Designing a nanobody against glutaredoxin

The target was glutaredoxin, a small protein of the thioredoxin fold family. The binding site spanned its N-terminus and first helix, a neighbouring strand with nearby loops, and the end of its last helix.

Target sequence: MTTTTLEKIQLQIAENPILLYMKGSPKLPSCGFSAQAVQALSACGERFAYVDILQNPDIRAELPKYANWPTFPQLWVDGELVGGCDIVIEMYQRGELQQLIKETADKYRSQPAEQQ

Starting nanobody: QVQLQESGGGLVQAGGSLRLSCATSTHIGRINVMAWFRQAPGKEREFVAVLRWRNGSADYANSVKNRFTISRDNAKNTVYLQMNSLKPEDTAVYYCAAGRYLGGYNPAEGNYNWGQGTQVTVSS

Predicted complex (target, then binder):
Amino acid sequence: MTTTTLEKIQLQIAENPILLYMKGSPKLPSCGFSAQAVQALSACGERFAYVDILQNPDIRAELPKYANWPTFPQLWVDGELVGGCDIVIEMYQRGELQQLIKETADKYRSQPAEQQ
Amino acid sequence: QVQLQESGGGLVQAGGSLRLSCATSTHIGRINVMAWFRQAPGKEREFVAVLRWRNGSADYANSVKNRFTISRDNAKNTVYLQMNSLKPEDTAVYYCAAGRYLGGYNPAEGNYNWGQGTQVTVSS
């Protein structure tokens, strides 16, 4: 059975509490909006996952429809779309991004699976 | 890779309940997430629920919120879907999926395994 693009997106968002869809990678962003967003997110000091939509054209095509959000980057936290570059930067400048990211990272560390 | 076996499907009257099970093999890999999807005849497969394995947190499709509960048996590598207040529109084949994305920053490299499905039929 093959996983559809929509299913990939849903599973990616569910599996990764802090997830950035971006053009390029954190090491090598491919546009200024993605570069600013990933810089702000990285400065929050917690691990996060990313998807380079330039290397994933199926996701690039489907995610805007699924999210009802037409642009990249897109930051998803705890299963919810936070926003694109402008929102991420504004939240960072207000200290709100740092708090959200820390709380999310703490939430997913504070209830260890019994299989630990 | 990971082998998945669904069970618990069947025929039930509207308003009734069923509990689906999805057992995983212990043979390979770590499981990061387990999810339920469903496919009604002639429709695309749609998301139902997901459980993040490490911390037990869950999310649900809006159409099943407050009626369905995903849970796990920590001793058995088994995830459950408790389905209450069932409606005819819940009729579908229900599939279990497991994600084994292991610690990379790039989820697009992740791989997902699917069960063969279990039929749920809700009569009016």

All structures and binding outcomes here came from a model, and none was measured. Residues are numbered sequentially along each chain, not by an antibody scheme.

At the start, the binder's framework residues Phe37, Arg45, Tyr95 and Trp114 covered the target's N-terminal region. CDR1 met target Glu15, CDR2 met target Ala14 and Tyr108, and CDR3 reached the strand around target Tyr50. Each round mutated the parent sequence, meaning the best binder design so far.

1. Predicted affinity following Asn32→Ser, Pro107→Val, Ala108→Gly and Gly110→Glu increased greatly over the starting design. Val107 gained backbone hydrogen bonds to target Tyr50 and Gln12, plausibly helped by the amide hydrogen that proline lacks. Ser32 preserved a hydrogen bond to target Glu15, Gly108 made only glancing contact, and Glu110 brought a like charge near that same glutamate. Individual contributions could not be separated, and all four mutations were carried forward.

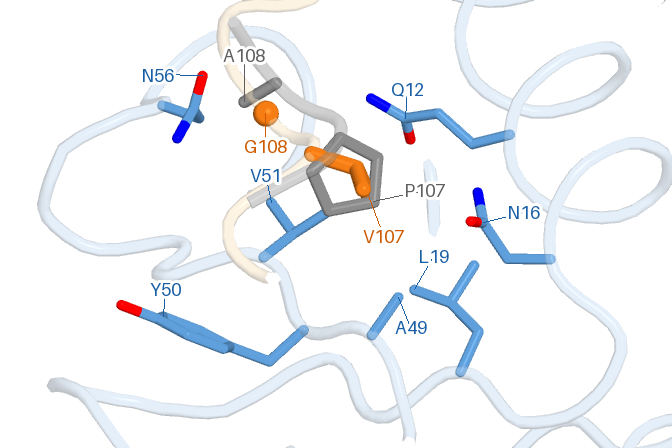
Pro107→Val and Ala108→Gly, with old side chains gray, new ones orange, and target residues including Gln12, Asn16 and Tyr50 blue. Each close-up shows one of several predicted models, with close polar atoms joined by dashes; a bond that most other predictions lack is treated as absent in the text.

2. As for Asn55→Gly, the binder was predicted to bind about as well as before, and the parent sequence stayed. Asn55 had rested against target Tyr108 and Gln111. Glycine gave up most of that contact, but binder Ser57 settled against the tyrosine, perhaps compensating.

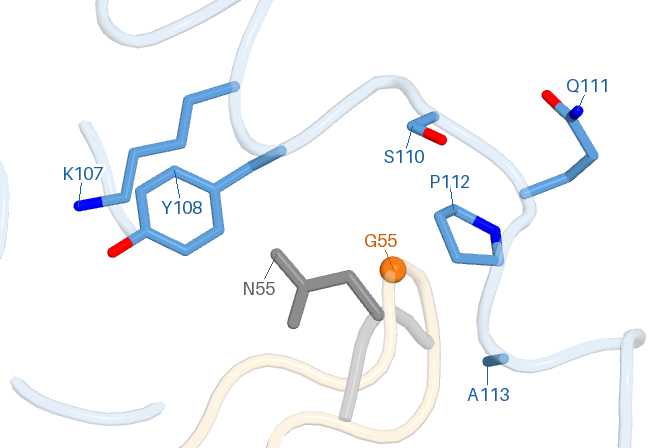
Asn55→Gly beside target Tyr108, Ser110 and Gln111.

3. With Val50→Phe, Arg52→Leu, Tyr105→Phe and Gly108→Val installed, the nanobody was modelled as a far inferior binder. In the parent sequence, Val50 and Arg52 contacted target Ala14, the arginine hydrogen-bonding to its backbone, while Tyr105 bonded to target Arg47. The variant could not be placed reliably, so crowding and lost hydrogen bonds were only possible explanations.

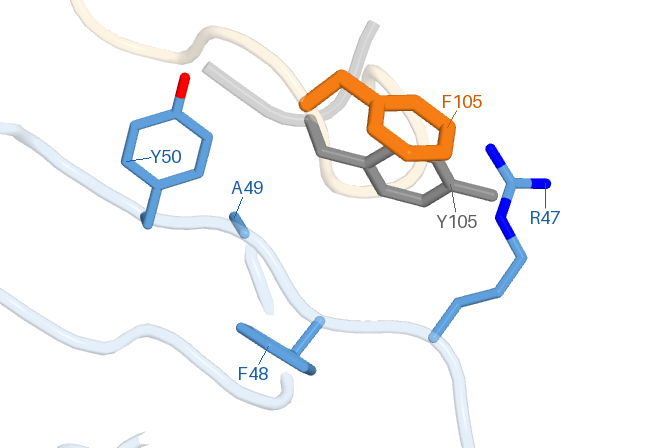
Tyr105→Phe beside target Arg47, Phe48 and Tyr50.

4. The Tyr101→Ile, Tyr105→Asn, Asn106→Phe and Tyr112→Phe variant was a much weaker predicted binder than the parent sequence. Binder Tyr105 and Asn106 had lain against target Tyr50, and binder Tyr112 had hydrogen-bonded to target Glu15. Phenylalanine lacks the hydroxyl for that bond, but no dependable structure emerged to show which change mattered.

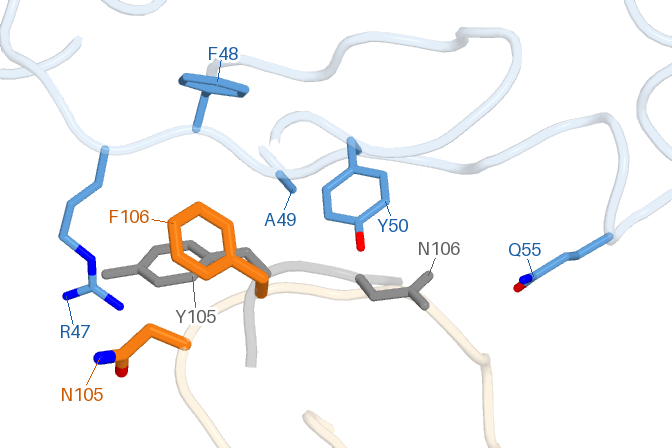
Tyr105→Asn and Asn106→Phe, overlaid on the earlier design's pose, near target Arg47 and Tyr50.

5. Computed affinity following Ser32→Arg, Val33→Asp, Ala35→Val and Tyr105→Phe decreased sharply relative to the parent sequence. Binder Ser32 and Val33 had both contacted target Glu15, so an aspartate there may have been repelled. The variant's position was too uncertain to check this.

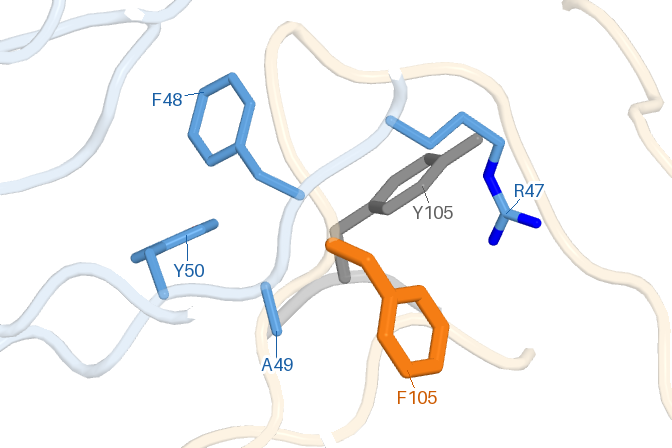
Tyr105→Phe alongside target residues Arg47 to Tyr50.

6. As for Asn55→Asp and Val107→Leu, the binder ended up binding far worse in the prediction, with no settled orientation. Val107 had fitted against target Asn16 and Ala49, where the longer leucine may have lacked room. Alternatively, position 55, which had tolerated glycine, may have been a poor place for a charge beside target Tyr108.

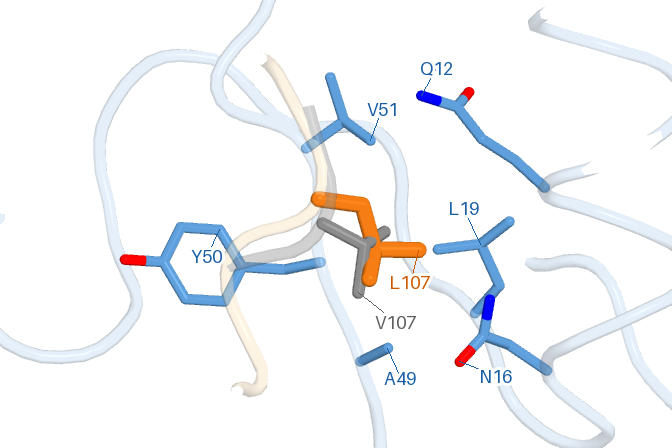
Val107→Leu near target Asn16, Ala49 and Tyr50.

7. With Arg52→Ser, Asn55→Tyr, Ser57→Phe and Asn106→Gln installed, the nanobody was expected to be a much poorer binder. The three CDR2 positions had clustered around target Tyr108, and Asn106 had touched target Tyr50. Two added rings might have crowded the CDR2 patch as its arginine contacts were removed, although no trustworthy complex was obtained.

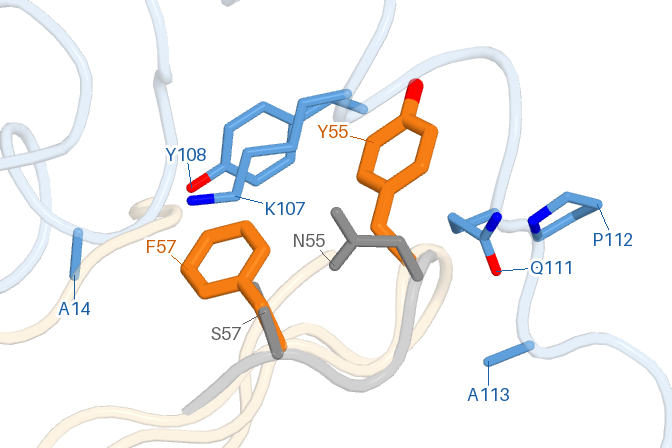
Asn55→Tyr and Ser57→Phe, overlaid on the earlier design's pose, near target Ala14, Tyr108 and Gln111.

8. The Val50→Ile and Gly56→Trp variant was about level with the parent sequence in predicted binding and was not kept. Isoleucine preserved valine's nonpolar contact with target Ala14. Tryptophan reached target Glu114 in the C-terminal tail, so the pair added contact without an evident benefit.

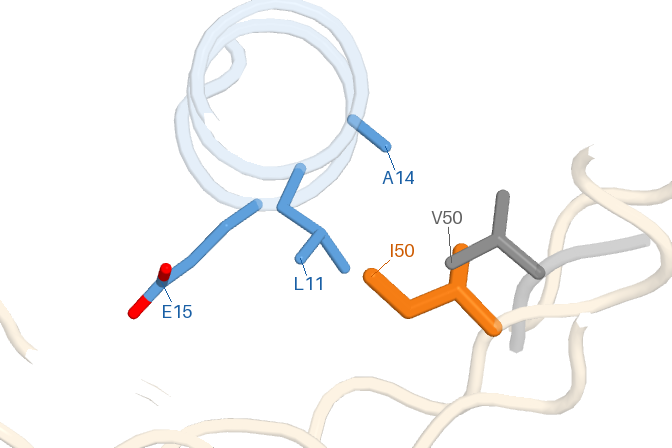
Val50→Ile beside target Leu11, Ala14 and Glu15.

9. Modelled affinity following Val33→Met and Gly108→His fell far below that of the parent sequence. Val33 had leaned on target Glu15, and Gly108 had skimmed target Gln12, Tyr50, Val51 and Asn56. Either larger side chain could have obstructed the fit, but the variant's placement was unresolved.

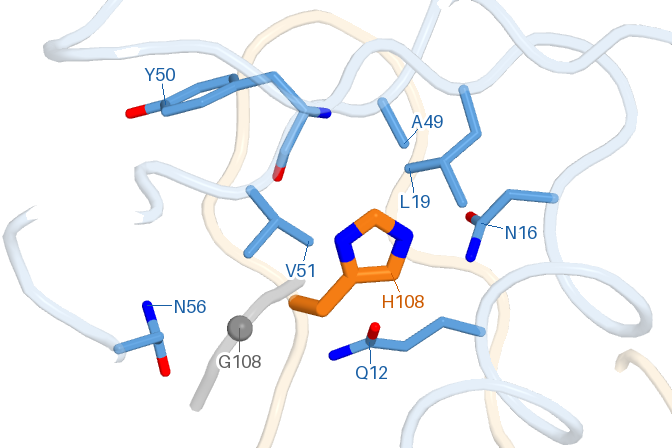
Gly108→His near target Gln12, Tyr50, Val51 and Asn56.

10. As for Ala35→Arg, Arg52→Asp, Val107→Ala and Tyr112→Arg, the binder was computed to bind far worse, and in a different orientation. Arg35 hydrogen-bonded to target Asn16, and Asp52 formed a salt bridge with target Arg47. Ala107 kept the backbone bond to target Tyr50 but lost valine's packing, while Arg112 lost tyrosine's hold on target Leu11 and Glu15. The new polar contacts apparently could not replace the old ones.

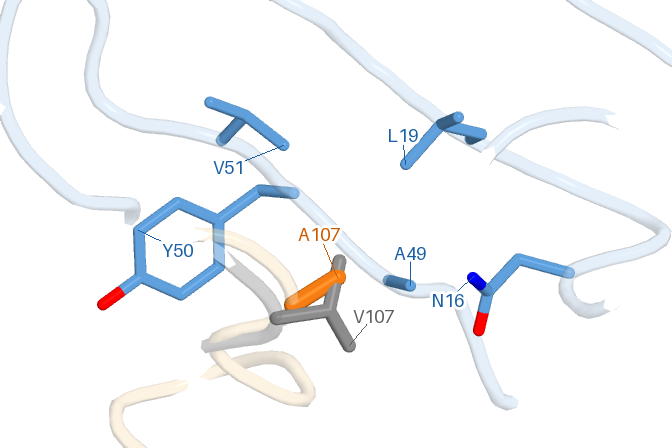
Val107→Ala beside target Asn16, Ala49 and Tyr50.

11. With Val107→Pro and Gly108→Ala installed, the nanobody was predicted to be a far inferior binder, with no well-defined complex. This restored two starting residues while leaving Ser32 and Glu110, showing that the Val107 and Gly108 pair mattered in this background. Proline cannot donate a backbone hydrogen bond to target Tyr50, and alanine may have restricted the loop.

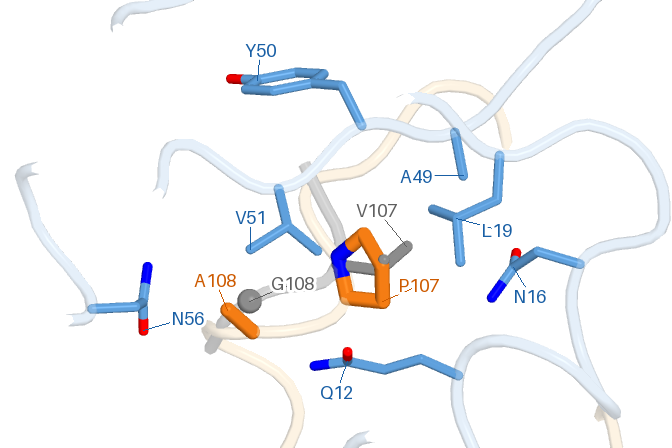
Val107→Pro and Gly108→Ala near target Gln12, Asn16 and Tyr50.

12. The Arg52→Lys and Tyr105→Met variant was a stronger predicted binder than the parent sequence and replaced it. Lys52 exchanged a hydrogen bond to the backbone of target Ala14 for a salt bridge with target Asp78. Met105 gave up target Arg47 and lay against target Phe48 and Tyr50, keeping its backbone bond to the latter. Charge pairing, the fit of flexible methionine against aromatic residues, or both could have helped.

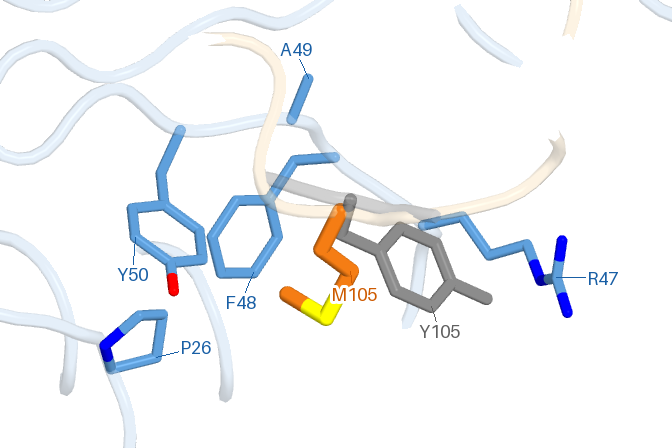
Tyr105→Met beside target Arg47, Phe48 and Tyr50.

13. Predicted affinity following Gly108→His alone decreased greatly against the new parent sequence. Glycine had sat lightly against target Gln12, Tyr50, Val51 and Asn56, whereas the histidine variant found no reliable placement. The position probably needed glycine's small size or backbone freedom, despite its faint contacts.

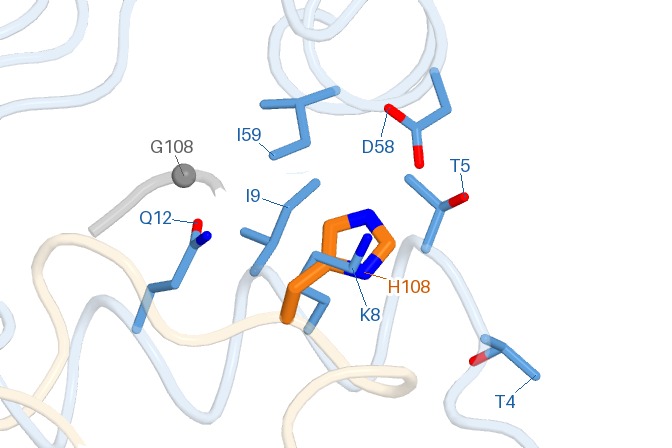
Gly108→His, overlaid on the earlier design's pose, with target Lys8, Ile9 and Gln12.

14. As for Ser32→Trp, the binder ended up binding far worse in the model. Serine had hydrogen-bonded to target Glu15. The variant's geometry was uncertain, but a bulky indole plausibly did not fit where the small, polar asparagine and serine had both made that bond.

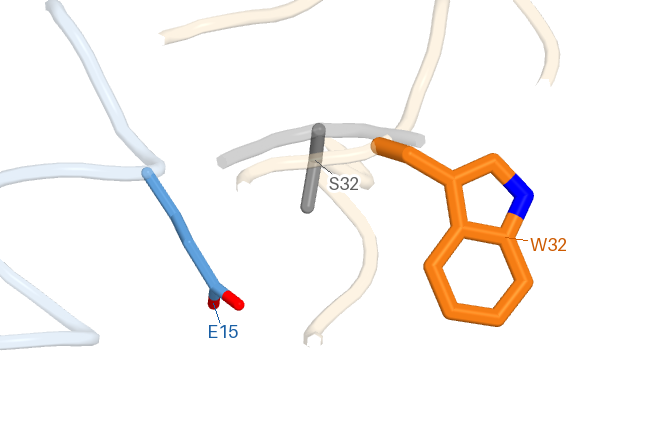
Ser32→Trp beside target Glu15.

15. With Arg30→Ser installed, the nanobody was predicted to be a superior binder and became the parent sequence. Neither residue touched the target consistently, so direct contacts did not explain the gain. Elsewhere, binder Trp53 replaced Lys52 against target Tyr108, and binder Gly103 gained a backbone hydrogen bond to target Arg47, suggesting an indirect adjustment of the loops.

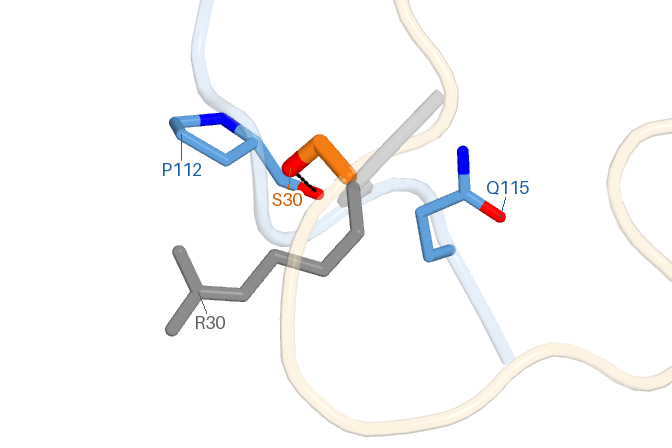
Arg30→Ser with target Pro112 and Gln115.

16. The Ser30→Gly variant was a much weaker computed binder than the parent sequence. Glycine only grazed target Glu114, and binder Trp53 lost its contact with target Tyr108. Being more flexible than either serine or arginine, glycine may have loosened CDR1 and the neighbouring CDR2.

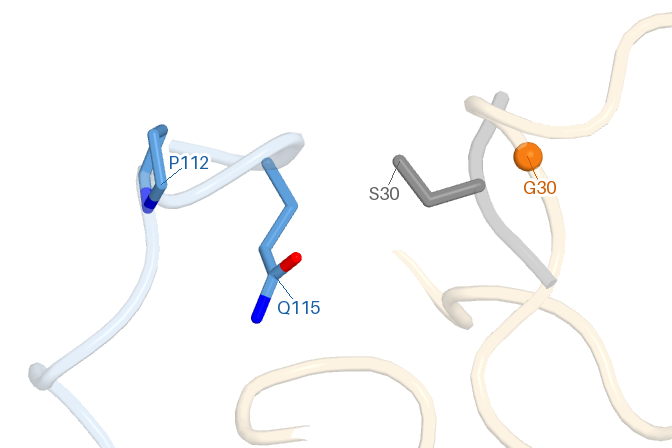
Ser30→Gly with target Pro112 and Gln115.

17. Expected affinity following Gly104→Ala and Tyr112→Arg dropped steeply from that of the parent sequence, and the binder sat differently. Ala104 gained a backbone hydrogen bond with target Phe48. Arg112 formed a salt bridge with target Glu15 but lost tyrosine's contact with target Leu11. As in round 10, arginine may have been a poor substitute for the ring, though it was never tested alone.

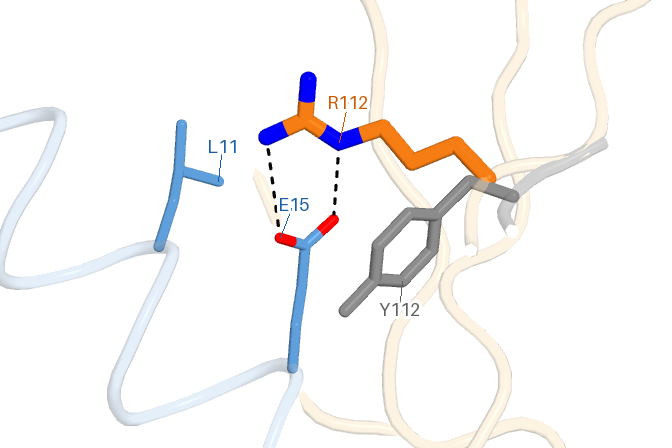
Tyr112→Arg near target Leu11 and Glu15, with the old binder overlaid on the new pose.

18. As for Ser57→Trp, Arg100→His, Gly103→Ala and Val107→Asn, the binder was predicted to bind far worse. Ser57 and Arg100 had been peripheral, while Gly103 had bonded to target Arg47 and Val107 had nestled against target Asn16 and Ala49. Disturbing those two CDR3 contacts was a plausible cause, but no credible structure was available to confirm it.

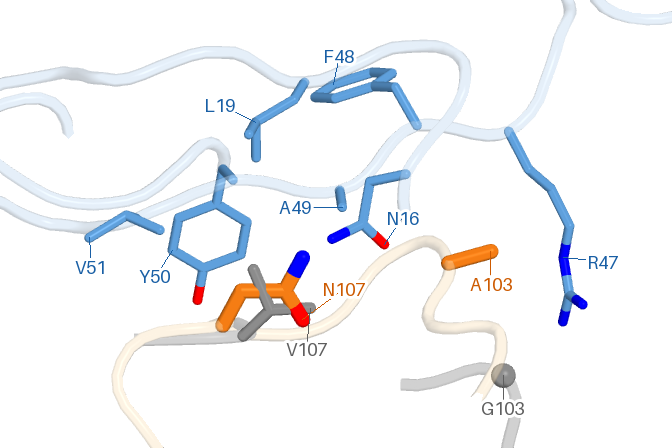
Val107→Asn and Gly103→Ala near target Asn16, Arg47, Ala49 and Tyr50.

The best design overall came from round 15 and was predicted to bind far better than the start. It carried Arg30→Ser, Asn32→Ser, Arg52→Lys, Tyr105→Met, Pro107→Val, Ala108→Gly and Gly110→Glu.

Final nanobody: QVQLQESGGGLVQAGGSLRLSCATSTHIGSISVMAWFRQAPGKEREFVAVLKWRNGSADYANSVKNRFTISRDNAKNTVYLQMNSLKPEDTAVYYCAAGRYLGGMNVGEENYNWGQGTQVTVSS

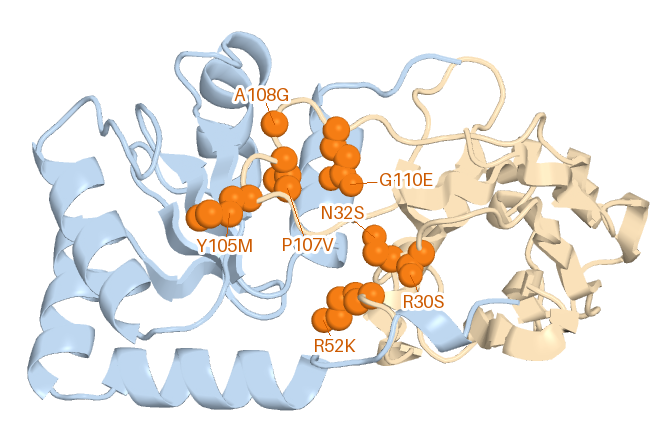
The final complex, with the target pale blue, the binder pale orange, and side chains differing from the start as orange spheres.

Against this target, the predictions favored a CDR3 whose backbone paired with target Tyr50 through binder positions 105 and 107, with flexible nonpolar methionine at 105, compact valine at 107 and glycine at 108. Around target Leu11, Ala14 and Glu15, they favored a small hydrogen-bonding residue at binder position 32, modest aliphatic side chains at 33 and 50, and tyrosine at 112. In the preferred CDR2, Lys52 paired with target Asp78 and Trp53 lay against target Pro17 and Tyr108, apparently helped by serine at binder position 30. Framework Phe37, Arg45, Tyr95 and Trp114 supplied aromatic packing and a salt bridge to target Glu7, but were never varied.

The clearest things to avoid in the binder were histidine at 108, tryptophan at 32 and glycine at 30, each predicted to be very costly alone. Replacing Val107 or Tyr112 also accompanied large predicted losses, though always alongside other mutations, and new salt bridges did not rescue variants that shifted the binder's orientation.